# Reading a nanobody interface, one substitution pair at a time

The target is the putative RNA polymerase II subunit B1 CTD phosphatase RPAP2 homolog from the melanogaster group.

Target sequence, which may be one domain of the protein: MTTEKGEQLRQQLIAAVVKKRAAIARAHEIVVRLLEPGIPEPEFLSLLCEIGPPNYSDIVDEREINKLCGYPLCSTVLENVPKQKYSISASKNKVYDITERKKFCSGYCFKASEYIKSQVPTSPLWLRDRETRPSFQLLPRNT

Parent sequence, a nanobody, with residues in both chains numbered in order from the first one shown: DVQLQASGGGSVQAGGSLRLSCVASQNLLDFYYMGWYRQVPGSQRERVALIAGSYISYAGSVEGRFTISRDNAKNSIYLQMNNLKPEDSAVYYCRAWAEGSYWGQGTQVTVSS

Predicted structure:
């Protein structure tokens, strides 16, 4: 049963593996590109269709490592980043989980980042060449 | 199971140079990105340099002084560190990413004034 049909199937499987690896590699190139401050807004929006939510999270986390605000369109350096994941308010007698908020310079950048992350497609990266490109919306600055 | 072995650390005087090496247990083409990080005791680990395909990123503090490179034939990535400063003193770690993140053992770099 090693036939020309069997060889055609093997070639199709190899092509699929190559396509998948290329799409994942491209997404990681975009992660590294978005670690730099000062990316133009049109370029940022053009790259979002080539990444998934885990890649977006990697961008935010990798920016925090070098004390840069997690929102890719922001160039603000983070000062005195807390190492703890909880904050205690004695006046309000409450404990707050600040794990994600501490990665951003401001409440606006945190909200703006979550807003755009929610729009990043969740479909497999290697299947997106046939999908309609989303119209990404940025959070308005006057909030 | 991926193993990364970092080496090439040592002591130098300010203005000197060192070249760090990181040897992977498998083909570098299996990794999507690789890089160097450093850590001073009591501080968070800091990213120094990353390479992903054609893209390279450096921390601002090392730009123009450090160069990341790779040699696929030797399954190795390198960090050439020139014009070293005392603030470059740290334990340096290599990292590679594929289906997960892999870290090498650290190599100590000490720069004296």
């Amino acid at each position: 049963m090693t036939t020309e049909k069997g060889e055609q199937l093997r070639q199709q499987l190899i092509a699929a593996v190559v396509k998948k690896r290329a799409a994942i590699a491209r997404a990681h190139e975009i992660v590294v590109r978005l670690l730099e401050p000062g990316i133009p807004e049109p370029e940022f929006l053009s790259l979002l269709c080539e990444i998934g939510p885990p890649n977006y999270s990697d961008i935010v986390d990798e920016r925090e490592i070098n004390k840069l605000c997690g929102y890719p369109l922001c160039s603000t350096v983070l000062e005195n980043v807390p190492k703890q994941k909880y904050s205690i308010s004695a006046s309000k007698n409450k404990v707050y989980d600040i794990t994600e908020r501490k990665k951003f310079c401001s409440g606006y950048c945190f909200k703006a980042s979550e807003y755009i992350k929610s729009q990043v497609p969740t479909s497999p990266l290697w299947l997106r060449d046939r999908e309609t490109r989303p119209s990404f919306q940025l959070l308005p600055r006057n909030t | 199971d991926v193993q990364l072995q970092a080496s090439g650390g040592g002591s130098v005087q300010a203005g000197g140079s060192l070249r760090l090496s990181c040897v992977a247990s498998q083909n570098l083409l299996d990794f999507y990105y690789m890089g160097w990080y450093r850590q001073v005791p009591g501080s968070q680990r800091e990213r120094v340099a990353l390479i992903a395909g054609s893209y390279i990123s450096y921390a601002g503090s090392v730009e123009g002084r450090f160069t990341i490179s790779r040699d696929n034939a030797k399954n190795s990535i390198y960090l050439q560190m020139n014009n070293l400063k005392p603030e470059d003193s740290a334990v340096y770690y290599c990292r590679a990413w594929a289906e997960g993140s892999y870290w090498g053992q650290g190599t100590q770099v000490t720069v004296s004034s």

The structures and binding effects described here are plausible, but all are computed predictions and none has been measured.

## Where CDR1 meets CDR2

What happens if Y becomes K at position 33, in CDR1, while A becomes R at position 52, in CDR2? The variant is predicted to be strongly deleterious, so the parent sequence stays. In the parent, Y33 lies against the target's H28, and A52 nestles against the target's E29 and V32. The model finds no placement it trusts for the variant, so the new contacts can't be read. One likely problem is size: R is far bulkier than the A it replaces.

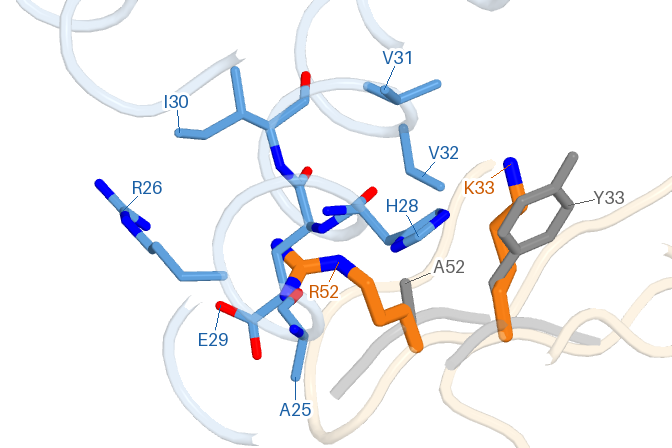
Y33K and A52R laid onto the parent's pose, with old side chains gray, new ones orange and target residues, including H28, E29 and V32, blue. Throughout, dashed lines are the polar contacts of just the one model drawn; the text follows the consensus of the predictions, so the two can differ.

Would CDR2 accept L to P at position 50 together with A to L at position 52? This variant ranks far worse, and the parent sequence is kept. L50 normally rests on the target's V32, beside A52 with its own contacts to E29 and V32. Neither replacement can be placed reliably. P restricts the backbone in a way L does not, which may disturb the loop, though the two substitutions can't be separated.

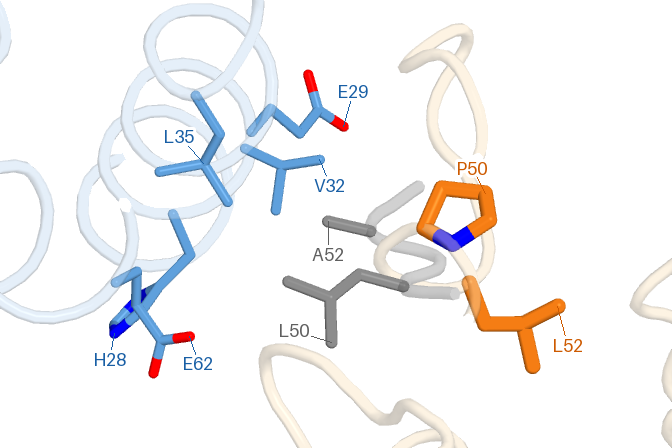
L50P and A52L laid onto the parent's pose, near the target's V32, E29 and L35.

Now consider D to E at position 30 in CDR1, a change that keeps the negative charge, with G to Y at position 53 in CDR2. Is that a gentle pair? The prediction is a large loss, and neither substitution is carried forward. In the parent, both residues sit at the margin: D30 only grazes the target's R21, and G53 only grazes E29. The variant has no dependable pose. The bulk of Y where G had no side chain is a plausible cause.

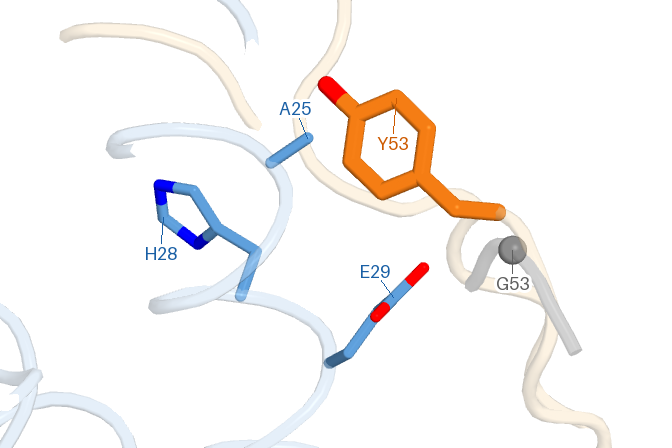
G53Y, with the target's A25, H28 and E29.

What if the same two positions take S at 30 (from D) and R at 53 (from G)? The variant ranks worse, and the parent sequence stands. S30 has no lasting contact with the target, while R53 makes only light contact with A25 and E29. Nearby, S54 gains a hydrogen bond to the target's E29, but A52 loses its contact with V32. S lacks the negative charge that D could offer to R21, which may contribute to the loss.

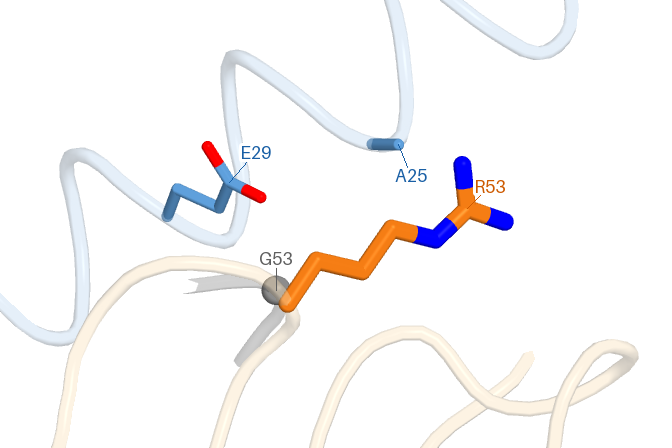
G53R, with the target's A25 and E29.

## Along CDR2, and back to CDR1

Can position 52 go smaller, from A to G, while position 57, also in CDR2, goes from S to F? Binding is predicted to be impaired, and the parent sequence is retained. A52 had been in contact with the target's E29 and V32, and S57 had lightly touched V32, L35 and E36. The variant's pose is too uncertain to show what replaces them. A large, nonpolar F may suit the neighborhood of charged E36 poorly, but G52 could equally be at fault.

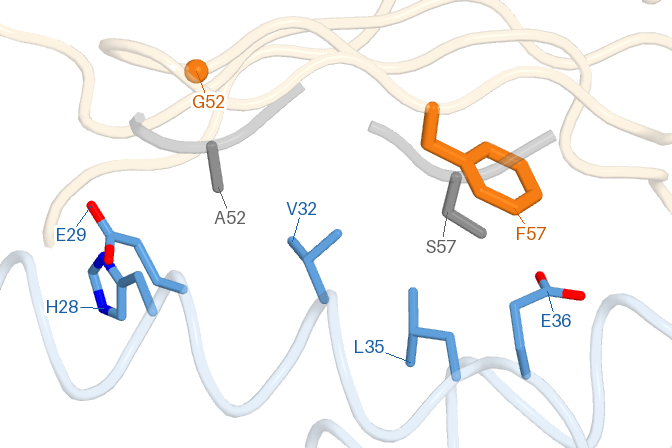
A52G and S57F, near the target's E29, V32, L35 and E36.

Suppose one aromatic residue replaces another, Y to W at position 55, and S becomes A at position 57. Does CDR2 notice? Probably: the variant is predicted to be somewhat deleterious, with real doubt, and it is not adopted. Y55 makes a hydrogen bond to the target's R26 and lies against E29, V32 and R33; W55 keeps only V32 and R33. A57 still grazes V32 and E36 but no longer reaches L35. The contacts thin out at both positions, and they don't show which change matters more.

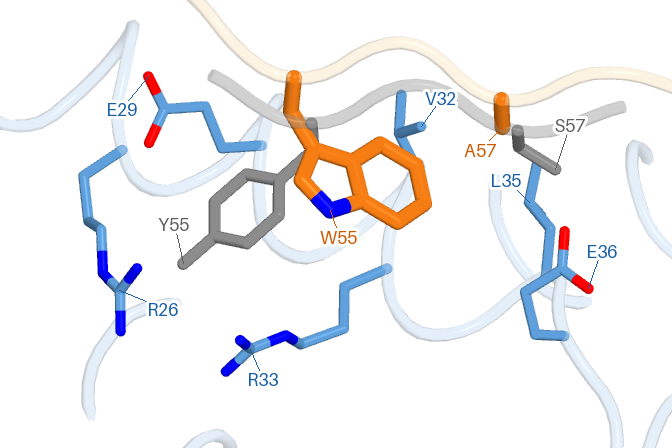
Y55W and S57A, near the target's R26, E29, V32, R33 and E36.

In CDR1, what does Y to E do at position 32, when paired with L to I at position 50? The variant ranks worse, leaving the parent sequence in place. Y32 spreads over the target's I24, A25 and H28, while L50 covers V32. No trustworthy pose emerges for the pair. A charged E is a poor match for the nonpolar I24 and A25, so position 32 is a reasonable suspect, though L50I is not cleared.

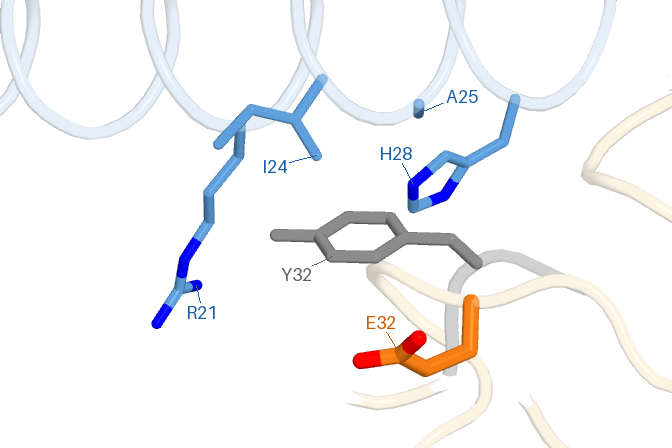
Y32E, with the target's R21, I24, A25 and H28.

Might a neutral polar residue work at position 33, with Y to Q there and A to L at position 52? The prediction is again a large loss, and the parent sequence remains. What is given up is Y33's contact with H28 and A52's fit against E29 and V32; what is gained can't be read, because the modelled pose is unreliable. L is much larger than A, so crowding at position 52 may be part of the answer.

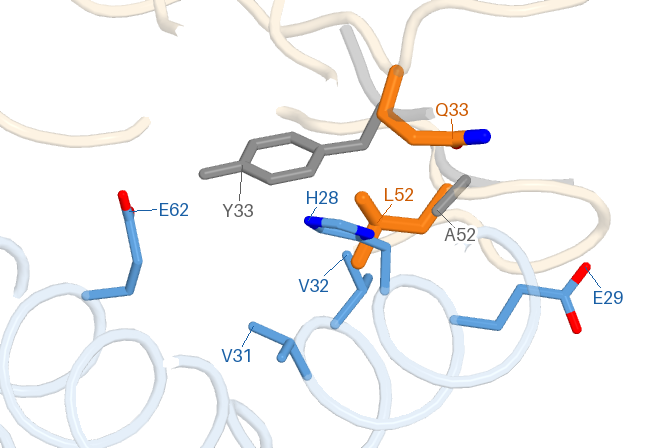
Y33Q and A52L laid onto the parent's pose, near the target's H28, E29 and V32.

## From the end of CDR2 to CDR3

What follows from A to G at position 59, at the end of CDR2, together with R to I at position 95, in CDR3? This variant is predicted to be strongly beneficial, and both substitutions enter the parent sequence. That is surprising, because R95 had formed a salt bridge with the target's E62, and I95 has no steady contact. G59 still just touches N66, as A59 did. Elsewhere, Y37 leaves I65, S57 settles against V32 and E36, and the backbone of Y58 makes a hydrogen bond to E36. G allows more backbone freedom than A, which might permit that shift, but the contacts don't fully explain so large a gain.

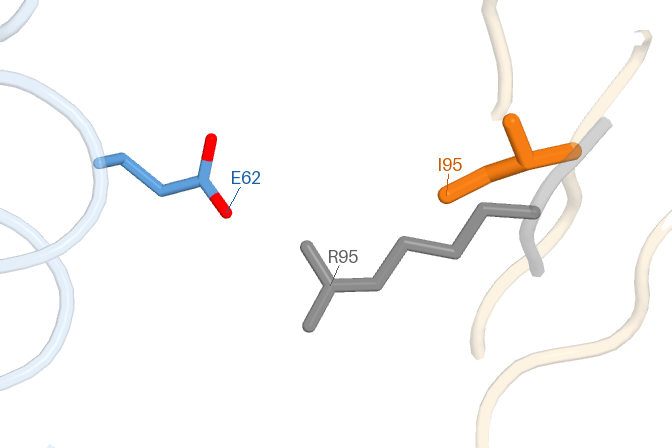
R95I, with the target's E62.

With G59 and I95 now in the parent sequence, how does it take L to N at position 50 and Y to F at position 58? It ranks far worse, and neither is kept. L50 had rested firmly on the target's V32, whereas N50 only skims V32 and L35. F58 stays near E36 without the backbone hydrogen bond. R47 also loses its side chain's bond to the backbone of E62, and S57 leaves V32, although Y55 now meets V32. Polar N is probably a weaker partner for nonpolar V32.

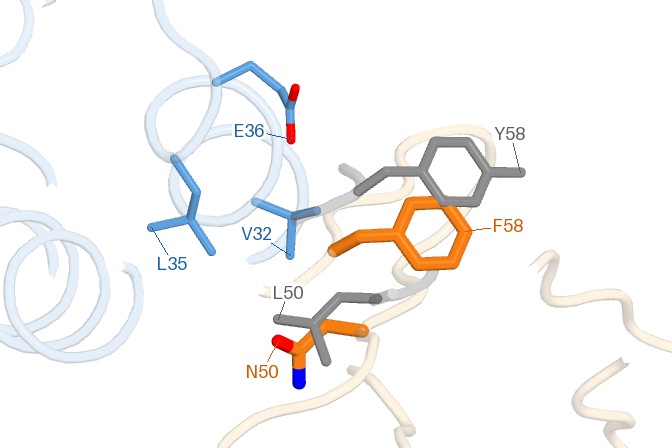
L50N and Y58F, near the target's V32, L35 and E36.

What about L to D at position 29, in CDR1, with A to L at position 52? Binding is predicted to be greatly impaired, so the parent sequence holds. The binder's L29 barely reaches the target's R21, while A52 still sits against the target's E29 and V32. The variant can't be positioned with confidence. D could in principle attract R21, but any such benefit is not visible, and the larger L52 may again be hard to accommodate.

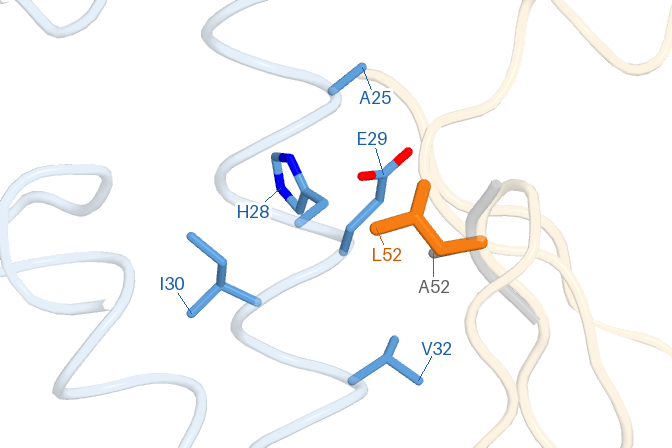
A52L laid onto the parent's pose, near the target's H28, E29 and V32.

Does a lysine opposite an acid help, with S to K at position 57 and A to N at position 52? Not here: the variant ranks far worse and is dropped. S57 had a hydrogen bond to the target's E36 and contact with V32, and A52 touched E29 and V32. K's positive charge might seem suited to E36, yet no reliable pose appears. Both new side chains are larger than the old ones, which may be more than this close-fitting stretch allows.

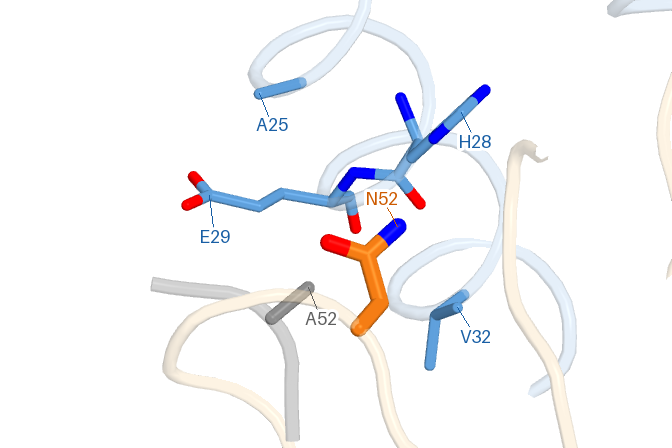
A52N, with the target's A25, H28, E29 and V32.

## Positions 32, 33, 55 and 95

Two arginines arrive together: Y to R at position 33 and Y to R at position 55. Is that too much positive charge? The pair is predicted to be beneficial, and both join the parent sequence. R33 keeps contact with the target's H28, adds a hydrogen bond to it, reaches V32 and forms a salt bridge with D58. R55 gives up R26 and E29, holds V32 and R33, and sits uncomfortably near R33's like charge. D30 also gains a salt bridge with R21, while A52 and S57 lose contact with V32. The opposite charges of R33 and D58 offer a likely reason for the gain.

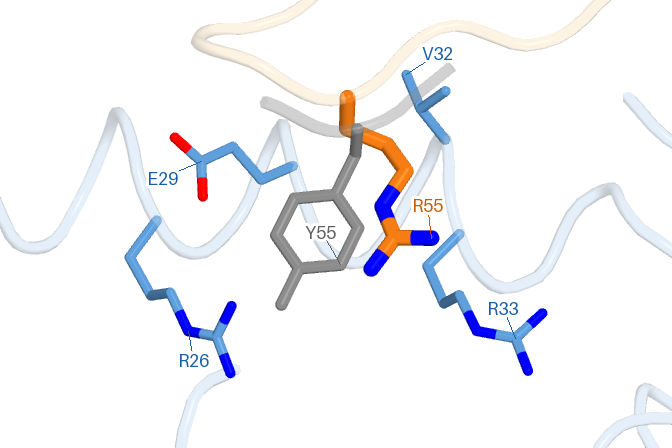
Y55R, with the target's R26, E29, V32 and R33.

What if R55 now becomes T, and I95 returns to R? The variant ranks better, and both changes are carried forward. T55 touches the target's E29, V32 and R33 without a charge to clash with R33, and R95 restores the salt bridge with E62. W97 also meets H28, although L29 loses a backbone hydrogen bond to R21, and the binder's E63 comes near the target's like-charged E36. Improved charge pairing fits the result, but the share due to each substitution is unknown.

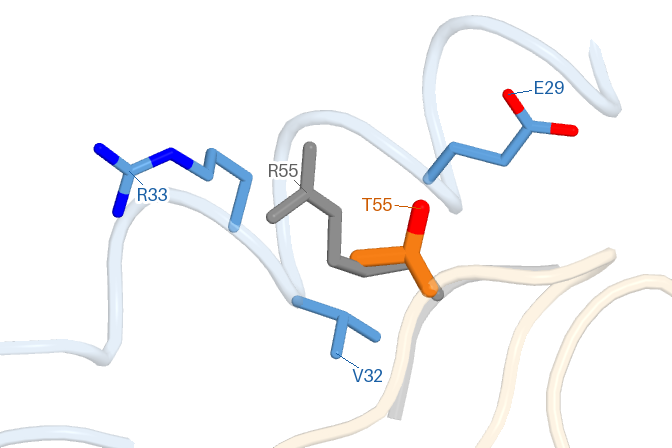
R55T, with the target's E29, V32 and R33.

Finally, does it matter if Y becomes F at position 32 and T becomes F at position 55? The pair is predicted to be neutral, so the parent sequence is unchanged. F32 covers the same R21, I24, A25 and H28 as Y32, and F55 meets the same E29, V32 and R33 as T55. Since F keeps the aromatic ring, Y32's hydroxyl is apparently not essential.

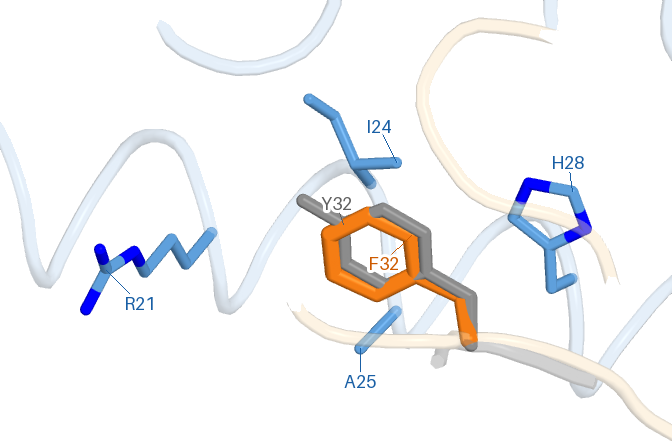
Y32F, with the target's R21, I24, A25 and H28.

The best design overall is therefore the parent sequence as it stood before that last pair. It is predicted to bind far better than the starting nanobody, from which it differs by Y33R, Y55T and A59G.

Final sequence: DVQLQASGGGSVQAGGSLRLSCVASQNLLDFYRMGWYRQVPGSQRERVALIAGSTISYGGSVEGRFTISRDNAKNSIYLQMNNLKPEDSAVYYCRAWAEGSYWGQGTQVTVSS

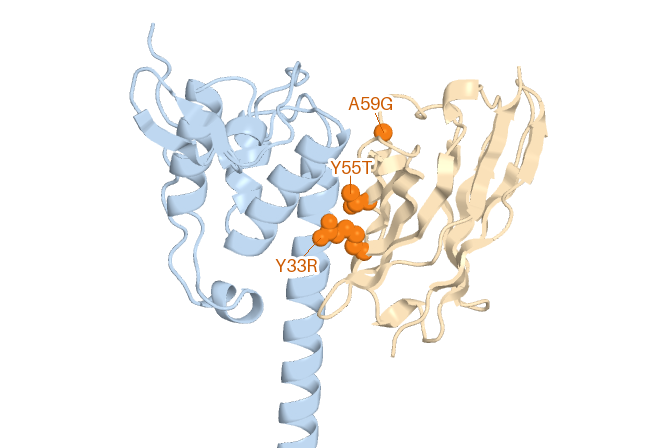
The whole final complex, with the target pale blue, the binder pale orange and the side chains that differ from the start shown as orange spheres.

## What this target wants from a binder

The predictions favor an aromatic residue at position 32, over the target's R21, I24, A25 and H28. At position 33 they favor R, which can reach H28, V32 and D58. K and Q fared badly there, but always beside a change at position 52.

CDR2 calls for restraint. A at 52 and L at 50 outlasted every alternative tried, as did G at 53 and S at 57, though each test came in a pair. Bulky replacements at 52, 53 and 57 are best avoided, as is a polar residue at 50, facing V32. Position 55 is more tolerant: T and F look equivalent, and T avoids placing a positive charge near the target's R33.

E62 is a natural partner for positive charge. R47 engages it throughout the final interface, and R95 adds a salt bridge that seems helpful but not indispensable. G at 59 accompanied the largest gain, yet its own contribution was never isolated.